# Designing a nanobody against acylphosphatase

The target is acylphosphatase: MKAVHIIVHGVVQGVGFRYFVWRRARAYNIHGWVRNRPDGTVEILAQGEEGMLNEFIKEVKIGPPAAHVTRVDIQESSPDFTLNDFEIRF

The starting nanobody, numbered sequentially along its chain: EVQLVESGGGLVQPGGSLRLSCAASGRNYIILAEGWYRQAPGKGRELVAGINVAGGTTGYADSVKGRFTISRDNAKNTLYLQMNSLRPEDTAVYYCAFVLSLGDGSDGIDDDYWGQGTLVTVSS

Here is the predicted structure of the unmutated complex.
Amino acid sequence: MKAVHIIVHGVVQGVGFRYFVWRRARAYNIHGWVRNRPDGTVEILAQGEEGMLNEFIKEVKIGPPAAHVTRVDIQESSPDFTLNDFEIRF
Amino acid sequence: EVQLVESGGGLVQPGGSLRLSCAASGRNYIILAEGWYRQAPGKGRELVAGINVAGGTTGYADSVKGRFTISRDNAKNTLYLQMNSLRPEDTAVYYCAFVLSLGDGSDGIDDDYWGQGTLVTVSS
């Protein structure tokens, strides 16, 4: 079990990014959440099996067609075993 | 255009019950997340209860567990918050909130929608 905290920069809000991330998280069995930050970035907490998490991160770096990702900041974090699903948050 | 219509707030005695309603009008959207938030005087806005896109309840604030129930009537496209055993500390403005994806989800548009709020006062 590996966990990462991700901040996605670019034209990434209002472009379907949260739904895109949610769909990919389910495909790779990733638990956590995604939200829009007030500074215009997308924040993701993601945890799962390392190989699947790495593939999820590759998808996040691409983003949905309407997005333009310019930078992705990733920091390793401690797994939260209370997270049982992947949520879209406000 | 999506419009939110809230109702159900008011004055109630401790131990009483209220049901809040919130309907999202309009067409051609997918609900990605929905929930109730509240803001008491002098405090920040807090999550009370939510439902995520998979249809499962995302959780209740500890202070309302066992007393409040969130639900959705798909036929009426209405989100509810049933509030039982109300306490003075539940006094707040309650907001419904939705994350909507317009169209069939392929349009690349998702936004946050908030109601204007409904006041709940729990007082003797």
């Amino acid at each position: 079990m590996k966990a990462v905290h991700i901040i996605v920069h670019g034209v990434v809000q209002g472009v379907g990014f949260r739904y895109f991330v949610w769909r990919r998280a389910r495909a790779y069995n990733i638990h956590g959440w995604v939200r829009n930050r007030p500074d215009g970035t997308v924040e993701i907490l993601a945890q799962g099996e390392e190989g699947m998490l790495n593939e999820f991160i590759k998808e996040v770096k691409i983003g949905p067609p309407a997005a333009h990702v310019t930078r992705v900041d990733i920091q390793e974090s401690s797994p939260d075993f209370t997270l049982n699903d992947f949520e879209i948050r406000f | 255009e999506v419009q939110l219509v809230e109702s159900g707030g008011g004055l109630v005695q401790p131990g009483g019950s209220l049901r809040l309603s919130c309907a999202a009008s309009g067409r051609n959207y997918i609900i990605l997340a929905e929930g109730w938030y509240r803001q008491a005087p002098g405090k920040g806005r807090e999550l009370v209860a939510g439902i995520n896109v998979a249809g499962g309840t995302t959780g209740y604030a500890d202070s309302v567990k066992g007393r409040f129930t969130i639900s959705r009537d798909n036929a009426k496209n209405t989100l509810y918050l049933q509030m039982n055993s109300l306490r003075p500390e539940d006094t707040a403005v309650y907001y419904c909130a939705f994350v909507l994806s317009l169209g069939d989800g392929s349009d690349g548009i998702d936004d946050d929608y908030w109601g204007q709020g409904t006041l709940v006062t729990v007082s003797s």

All structures and binding effects here are computed, and none is measured.

## The three CDR loops

The predicted binding call for the first mutant, E34M with V53G and G108W, is a loss. The changes fall in CDR1, CDR2 and CDR3 respectively. Neither the starting design nor this mutant can be placed reliably on the target, so contacts offer no explanation. The starting design remains the reference, the best design so far, on which the next mutant is built.

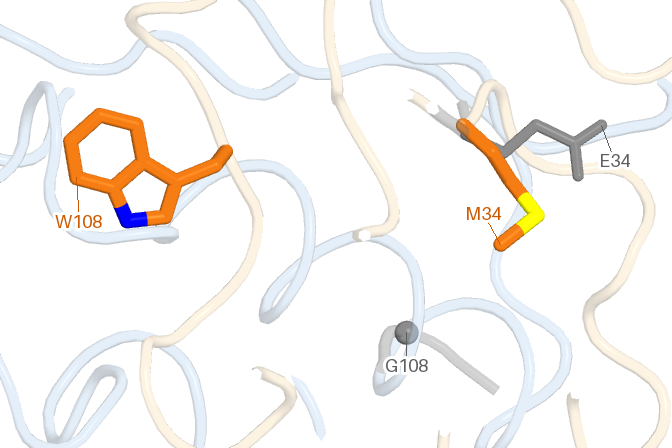
G108W and E34M, with the old binder laid onto the new pose and no target residue near enough to draw; close-ups show old side chains in gray, new ones in orange and target residues in blue. Here and below, any dashes link polar atoms that lie close in one sampled model; the discussion ignores those that don't recur across predictions.

I'd call A54F with V99I and I109L a predicted winner, and this mutant becomes the reference. A credible pose now appears. Binder Phe54 in CDR2 rests against target Trp22. In CDR3, Ile99 packs against target Arg18, Ile88 and Phe90, while Leu109 grazes target Gly14 and Val15. Added nonpolar bulk plausibly suits these aromatic and aliphatic surfaces, though the three changes share the credit.

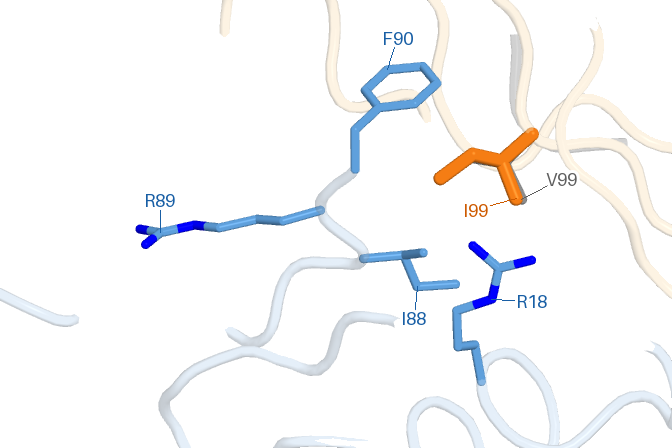
V99I beside target Arg18, Ile88, Arg89 and Phe90.

Together, I31V, G55S and S106P make predicted binding stronger, and all three are carried forward. Binder Pro106 keeps the backbone hydrogen bond that serine makes to target Arg23 and adds packing against that residue. Proline also restricts the backbone, which may steady CDR3. Binder Ser55 gains a light touch on target Asp85, position 31 has no consistent contact before or after, and Ile99 loses its packing on target Ile88.

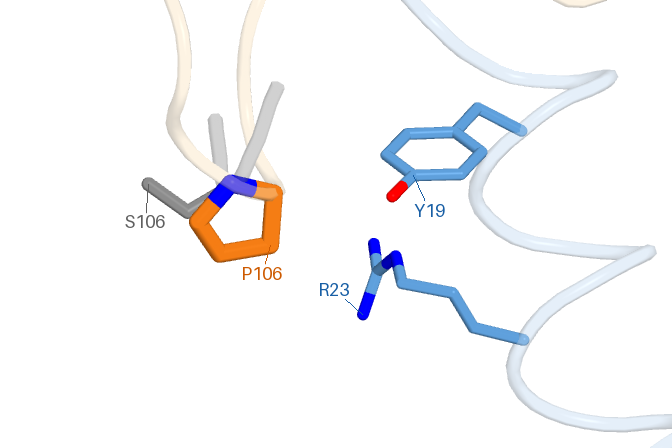
S106P beside target Tyr19 and Arg23.

## CDR3 along the target helix, and the neighbouring loops

For E34M with D107E and G108W, the predicted call is a large loss. Binder Gly108 only brushes target Val15 and Gly16, whereas Trp108 packs against target Tyr19. Around that new contact, others disappear: Glu107 lacks the aspartate's packing on target Pro65, Pro106 lets go of target Arg23, and Asp110 loses its hydrogen bond to the target's Gly14 backbone. Position 34 grazes target Phe90 either way. The larger side chains appear to displace CDR3.

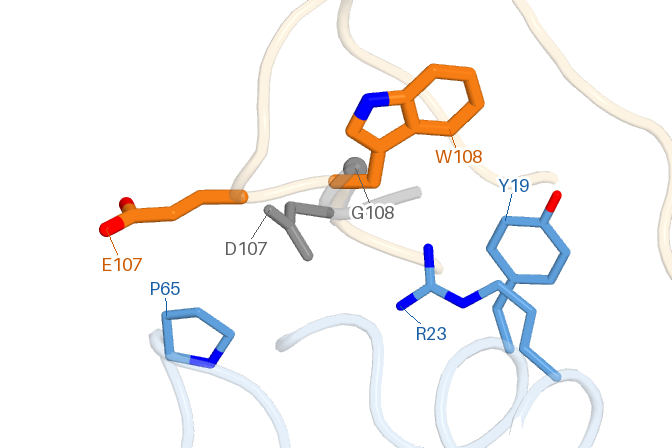
G108W and D107E with target Tyr19, Arg23 and Pro65.

I'd call S101V with G108W a heavy loser in the predictions. In the reference, binder Ser101 sits at the edge of target Tyr19, and Gly108 lies near target Val15 and Gly16. The mutant has no dependable pose. Both changes put bulk at small CDR3 positions, so crowding is a reasonable guess.

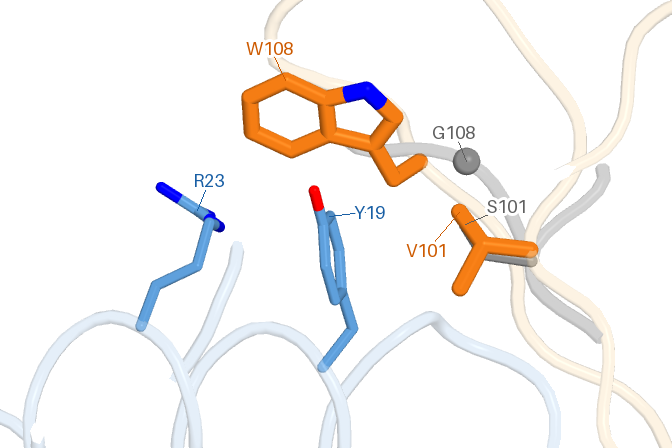
G108W and S101V with target Tyr19 and Arg23.

Combining A33P, N52T and S101F makes predicted binding much weaker, and the pose becomes uncertain. In the reference, binder Ala33 packs against target Phe90, Asn52 lightly meets target Asp85 and Glu87, and Ser101 skims target Tyr19. Proline removes a backbone NH, threonine branches close to the backbone, and phenylalanine needs far more room than serine. Any of these could disturb the fit.

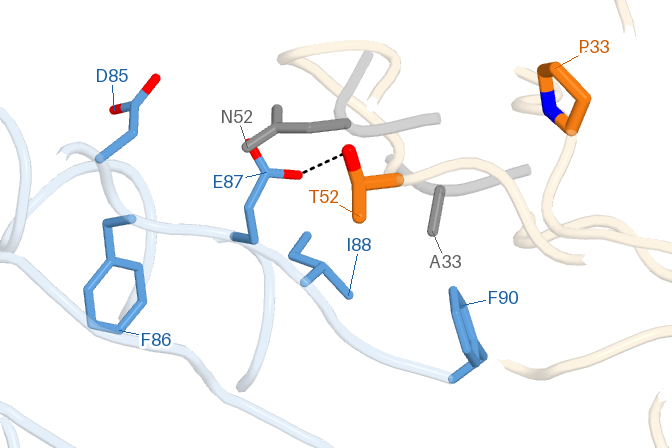
N52T and A33P with target Asp85, Phe86, Glu87, Ile88 and Phe90.

The computed call for F54I with G108D and D111Y is a large loss, with no trustworthy pose. By this stage the reference's Phe54 packs against target Tyr19, Trp22 and Ile88, and branched isoleucine probably cannot cover that patch as a flat ring does. The mutant also adds charge at binder position 108 and removes it at 111, on the fringe of target Arg18, so the cause stays open.

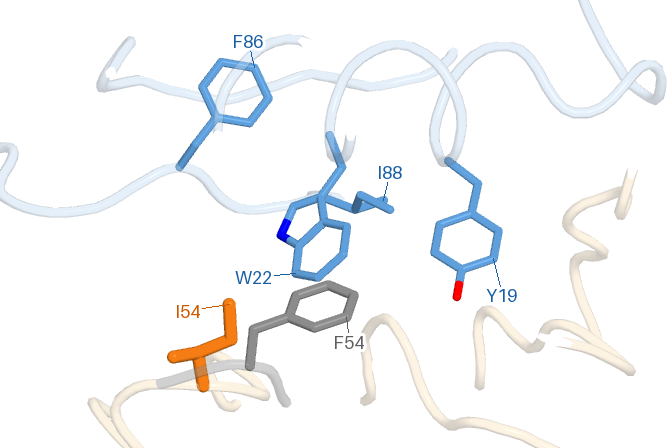
F54I among target Tyr19, Trp22, Phe86 and Ile88.

I'd rate G108W with D111Y a loser by a wide predicted margin. Binder Trp108 again reaches target Tyr19, while Tyr111 touches target Arg18 as lightly as aspartate does. New hydrogen bonds join binder Asn52 to target Glu87 and binder Asp110 to the target's Arg18 backbone. Yet Pro106 again loses target Arg23, and Asp110 loses target Gly14. Seeing the same losses with different accompanying changes suggests that tryptophan shifts the loop at a cost its own packing cannot repay.

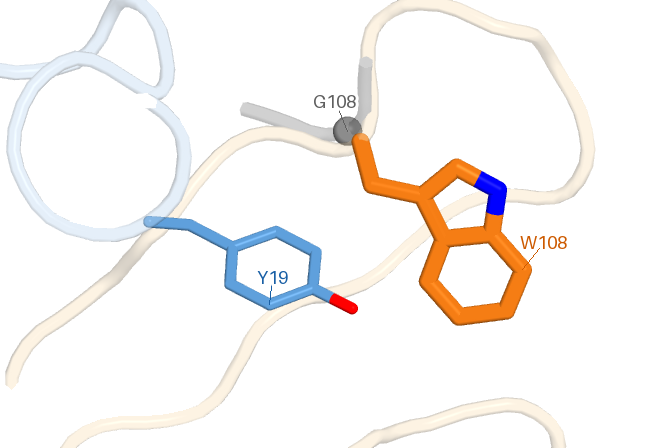
G108W beside target Tyr19.

## The aromatic patch around target Tyr19

I30V, F54L and D112S together make modelled binding far weaker, leaving no reliable pose. Each alters a working contact. Binder Ile30 packs against target Tyr19, Phe54 covers target Tyr19, Trp22 and Ile88, and Asp112 forms a salt bridge with target Arg18. Valine is shorter, leucine lacks the aromatic face and serine has no charge, so all three are plausible contributors.

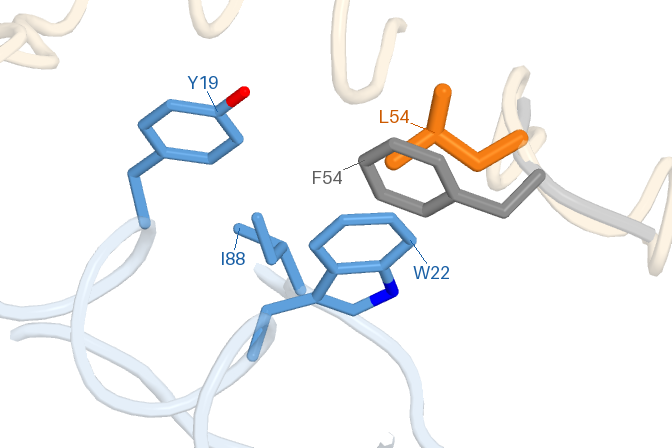
F54L among target Tyr19, Trp22 and Ile88.

The predicted call for E34M with G108W is a large loss. Binder Glu34 and Gly108 make only glancing contacts in the reference, with target Phe90 and with target Val15 and Gly16 respectively, yet the mutant cannot be confidently placed. A lightly touching glycine may still matter, because it fits tight spaces and adopts backbone angles that other residues resist. This pair alone cannot separate the two changes.

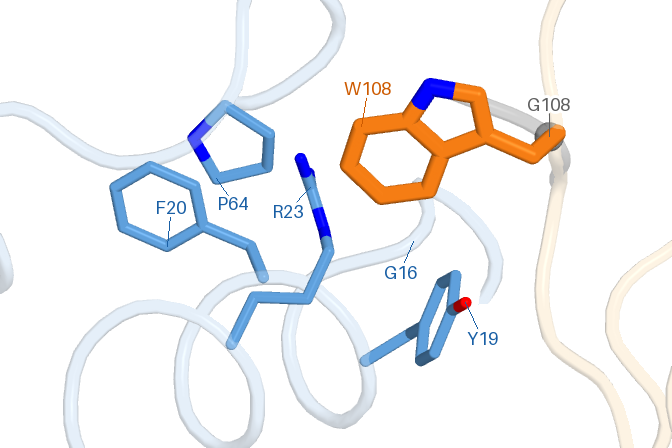
G108W with target Gly16, Tyr19, Phe20, Arg23 and Pro64.

I'd call L32F with G103A and L109I a predicted loser, though less severely so. Binder Phe32 keeps leucine's packing on target Tyr19 and Ile88 and adds Trp22. Ala103 newly brushes target Tyr19, and position 109 moves from target Val15 to Gly16. Binder Leu47 and Ile99 gain packing on target Phe90 and Ile88 respectively, and Ser55 hydrogen-bonds to target Glu87.

Against this, binder Ile30 leaves target Tyr19, Ile99 leaves target Arg18, and Pro106 loses its hydrogen bond to target Arg23. Extra contacts apparently do not make up for unsettling the existing fit.

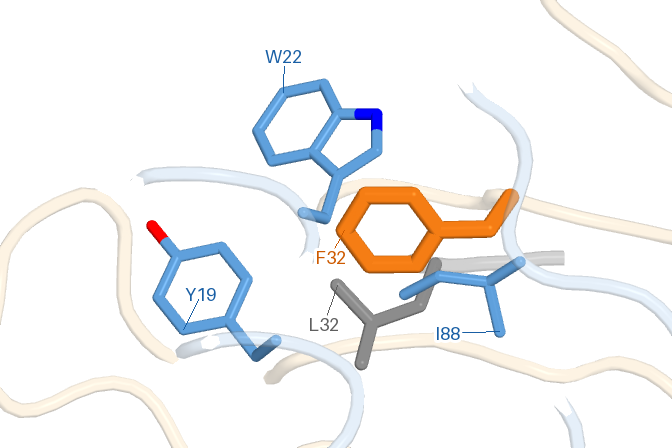
L32F among target Tyr19, Trp22 and Ile88.

## Target Arg18 and the loop before it

D107L with D110Y makes predicted binding much weaker, and no convincing pose remains. In the reference, binder Asp107 packs against target Pro65. Asp110 hydrogen-bonds to the backbone of target Gly14, Val15 and Gly16, packs on Gly16 and forms a salt bridge with target Arg18. A compact carboxylate suits backbone NH groups next to a positive charge. Bulky, neutral tyrosine is unlikely to do that job, although Leu107 may also contribute.

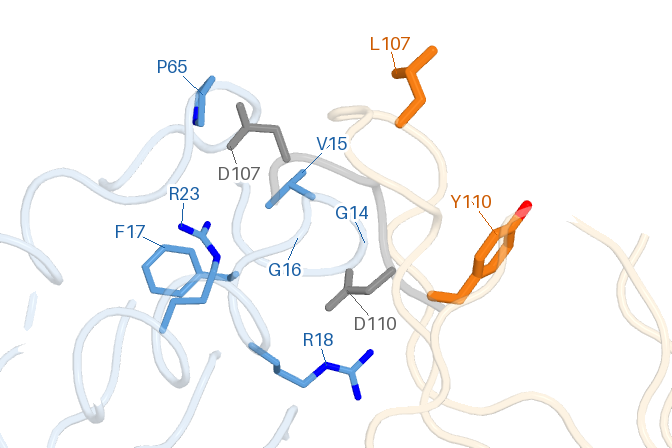
D110Y and D107L, with the mutant laid onto the reference pose, near target Gly14 to Arg18, Arg23 and Pro65.

For E34D with I99V and G105T, the computed call is a large loss. The changed residues explain little of it: binder Asp34 still grazes target Phe90, Val99 keeps target Arg18 and Phe90 and adds Ile88, and Thr105 gives up only glycine's faint contact with target Tyr19. Elsewhere, binder Ile30, Pro106 and Asp107 lose their packing on target Tyr19, Arg23 and Pro65 respectively. Threonine may reshape CDR3, but that is not tested separately.

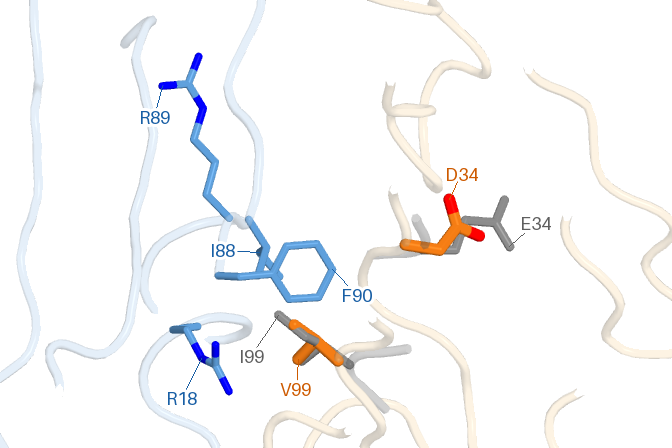
I99V and E34D with target Arg18, Ile88, Arg89 and Phe90.

I'd call F54I with I99E and S101E a heavy predicted loser. The model finds no dependable placement. Binder position 54 again loses its ring, and glutamates replace Ile99, which packs against target Arg18 and Phe90, and Ser101, beside target Tyr19. A nearby arginine does not guarantee a good site for an acid, and burying charge against aromatic rings is probably costly.

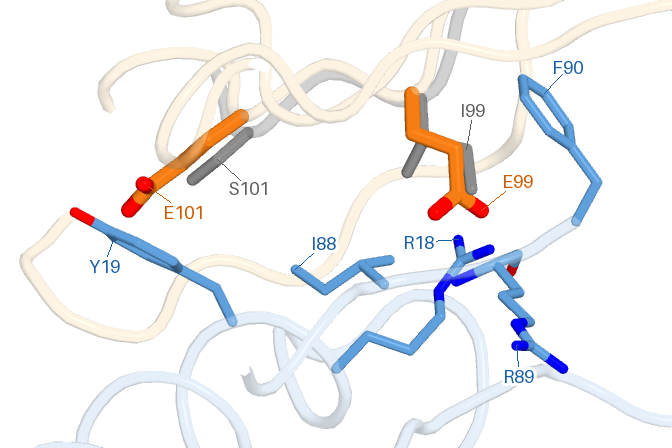
I99E and S101E, with the mutant laid onto the reference pose, near target Arg18, Tyr19, Ile88 and Phe90.

F54N, L109Q and D110N together make expected binding far weaker, again without a reliable pose. Polar amides replace binder Phe54 on the aromatic patch and Leu109, which in the reference packs against target Val15. Asn110 keeps roughly aspartate's shape but cannot form the salt bridge with target Arg18. The result fits a need for charge there, though the lost nonpolar packing could also explain it.

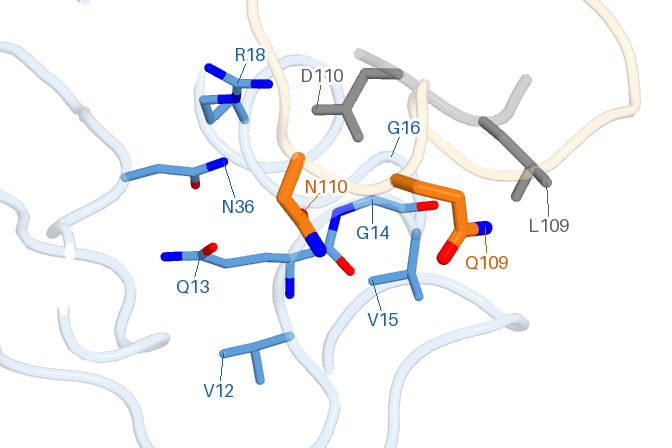
D110N and L109Q, with the mutant laid onto the reference pose, near target Gly14, Val15, Gly16 and Arg18.

## The target's C-terminal segment

The predicted call for E34M with N52D and D111Y is a large loss, and the pose is unresolved. Binder Asn52 lies near target Asp85 and Glu87, so aspartate would bring negative charge to an already acidic spot and remove a hydrogen-bond donor. Repulsion is plausible. Binder Glu34 and Asp111, lightly touching target Phe90 and Arg18 respectively, change too, so Asp52 cannot be singled out.

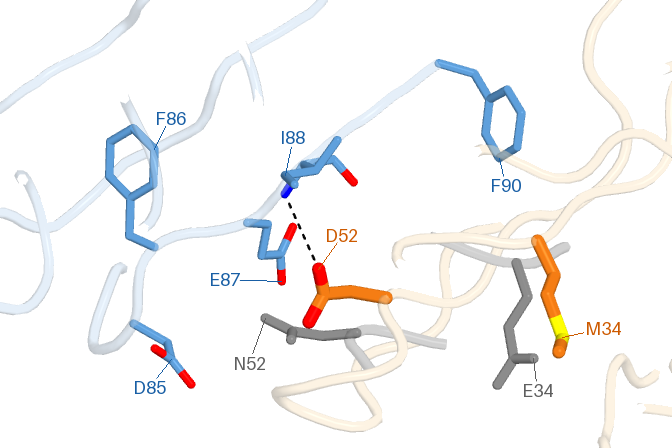
N52D and E34M with target Asp85, Phe86, Glu87, Ile88 and Phe90.

I'd call E34R with S55L and F98M a loser by a large computed margin. In the reference, binder Glu34 and Phe98 both skirt target Phe90, and Ser55 brushes target Asp85. Leucine offers that carboxylate no hydrogen bond, while the other changes reverse a charge and remove a ring. With no credible mutant pose, these remain guesses at the cause.

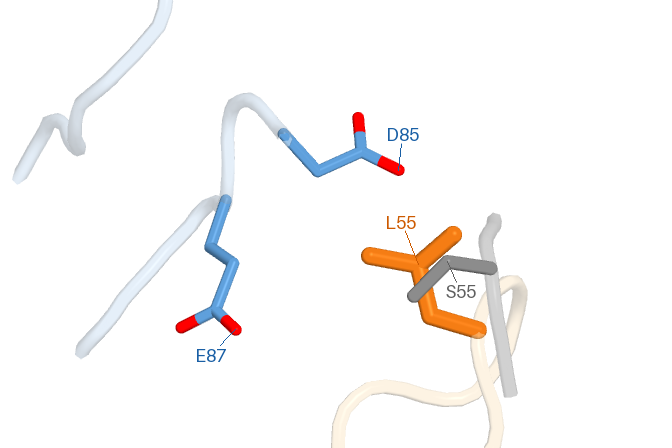
S55L beside target Asp85 and Glu87.

Y29F with E34M makes predicted binding stronger, and both changes are kept. Binder position 29 has no lasting target contact with either ring, and Met34 grazes target Phe90 just as glutamate does. Elsewhere, binder Asn52 gains a hydrogen bond to target Asp85, while Ile30 stops packing against target Tyr19. A neutral side chain may sit better near Phe90, but the contacts do not settle which change helps. Since Met34 is acceptable here, the earlier losses that include it more likely arise from its companions, such as G108W.

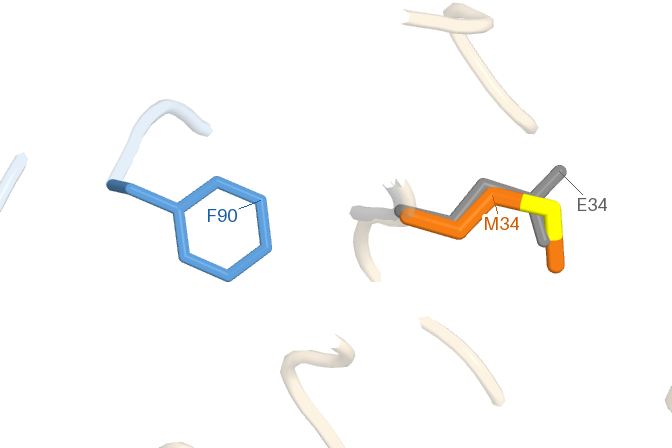
E34M beside target Phe90.

## The whole interface

This last mutant is the best design overall: EVQLVESGGGLVQPGGSLRLSCAASGRNFIVLAMGWYRQAPGKGRELVAGINVFSGTTGYADSVKGRFTISRDNAKNTLYLQMNSLRPEDTAVYYCAFILSLGDGPDGLDDDYWGQGTLVTVSS

It carries Y29F, I31V, E34M, A54F, G55S, V99I, S106P and I109L. Its predicted binding is far better than that of the starting design, and its modelled interface is moderately confident.

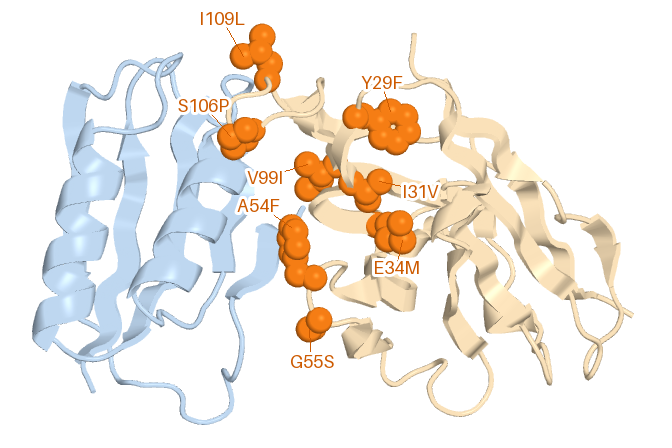
The final complex, with the target pale blue, the binder pale orange and side chains that differ from the start as orange spheres.

The predictions favor nonpolar cover for the target's aromatic surfaces. Binder Phe54 lies on target Tyr19, Trp22 and Ile88, with Leu32 sharing Tyr19 and Ile88. Target Phe90 is met by binder Ala33, framework Tyr37, Ala97 and Ile99, the last of which also packs against target Arg18.

They favor aspartates in CDR3 facing the target's arginines. Binder Asp110 engages the target's Gly14 to Gly16 backbone and, like Asp112, forms a salt bridge with target Arg18. Binder Asp107 pairs with target Arg23 and packs against target Pro65. Alongside them, Pro106 holds target Arg23 and Leu109 covers target Val15. At target Asp85, small neutral hydrogen-bond donors are preferred, here binder Asn52 and Ser55.

The predictions disfavor mutants that replace binder Gly108, remove the ring at 54, enlarge Ser101, neutralize Asp110 or Asp112, or put an acid at 52 or 99. Each of these lessons comes from combined changes, and the warning against tryptophan at 108 is the most often repeated. Above all, they favor keeping CDR3 seated against target Arg23 and the Gly14 to Arg18 stretch over gaining new contacts that disturb it.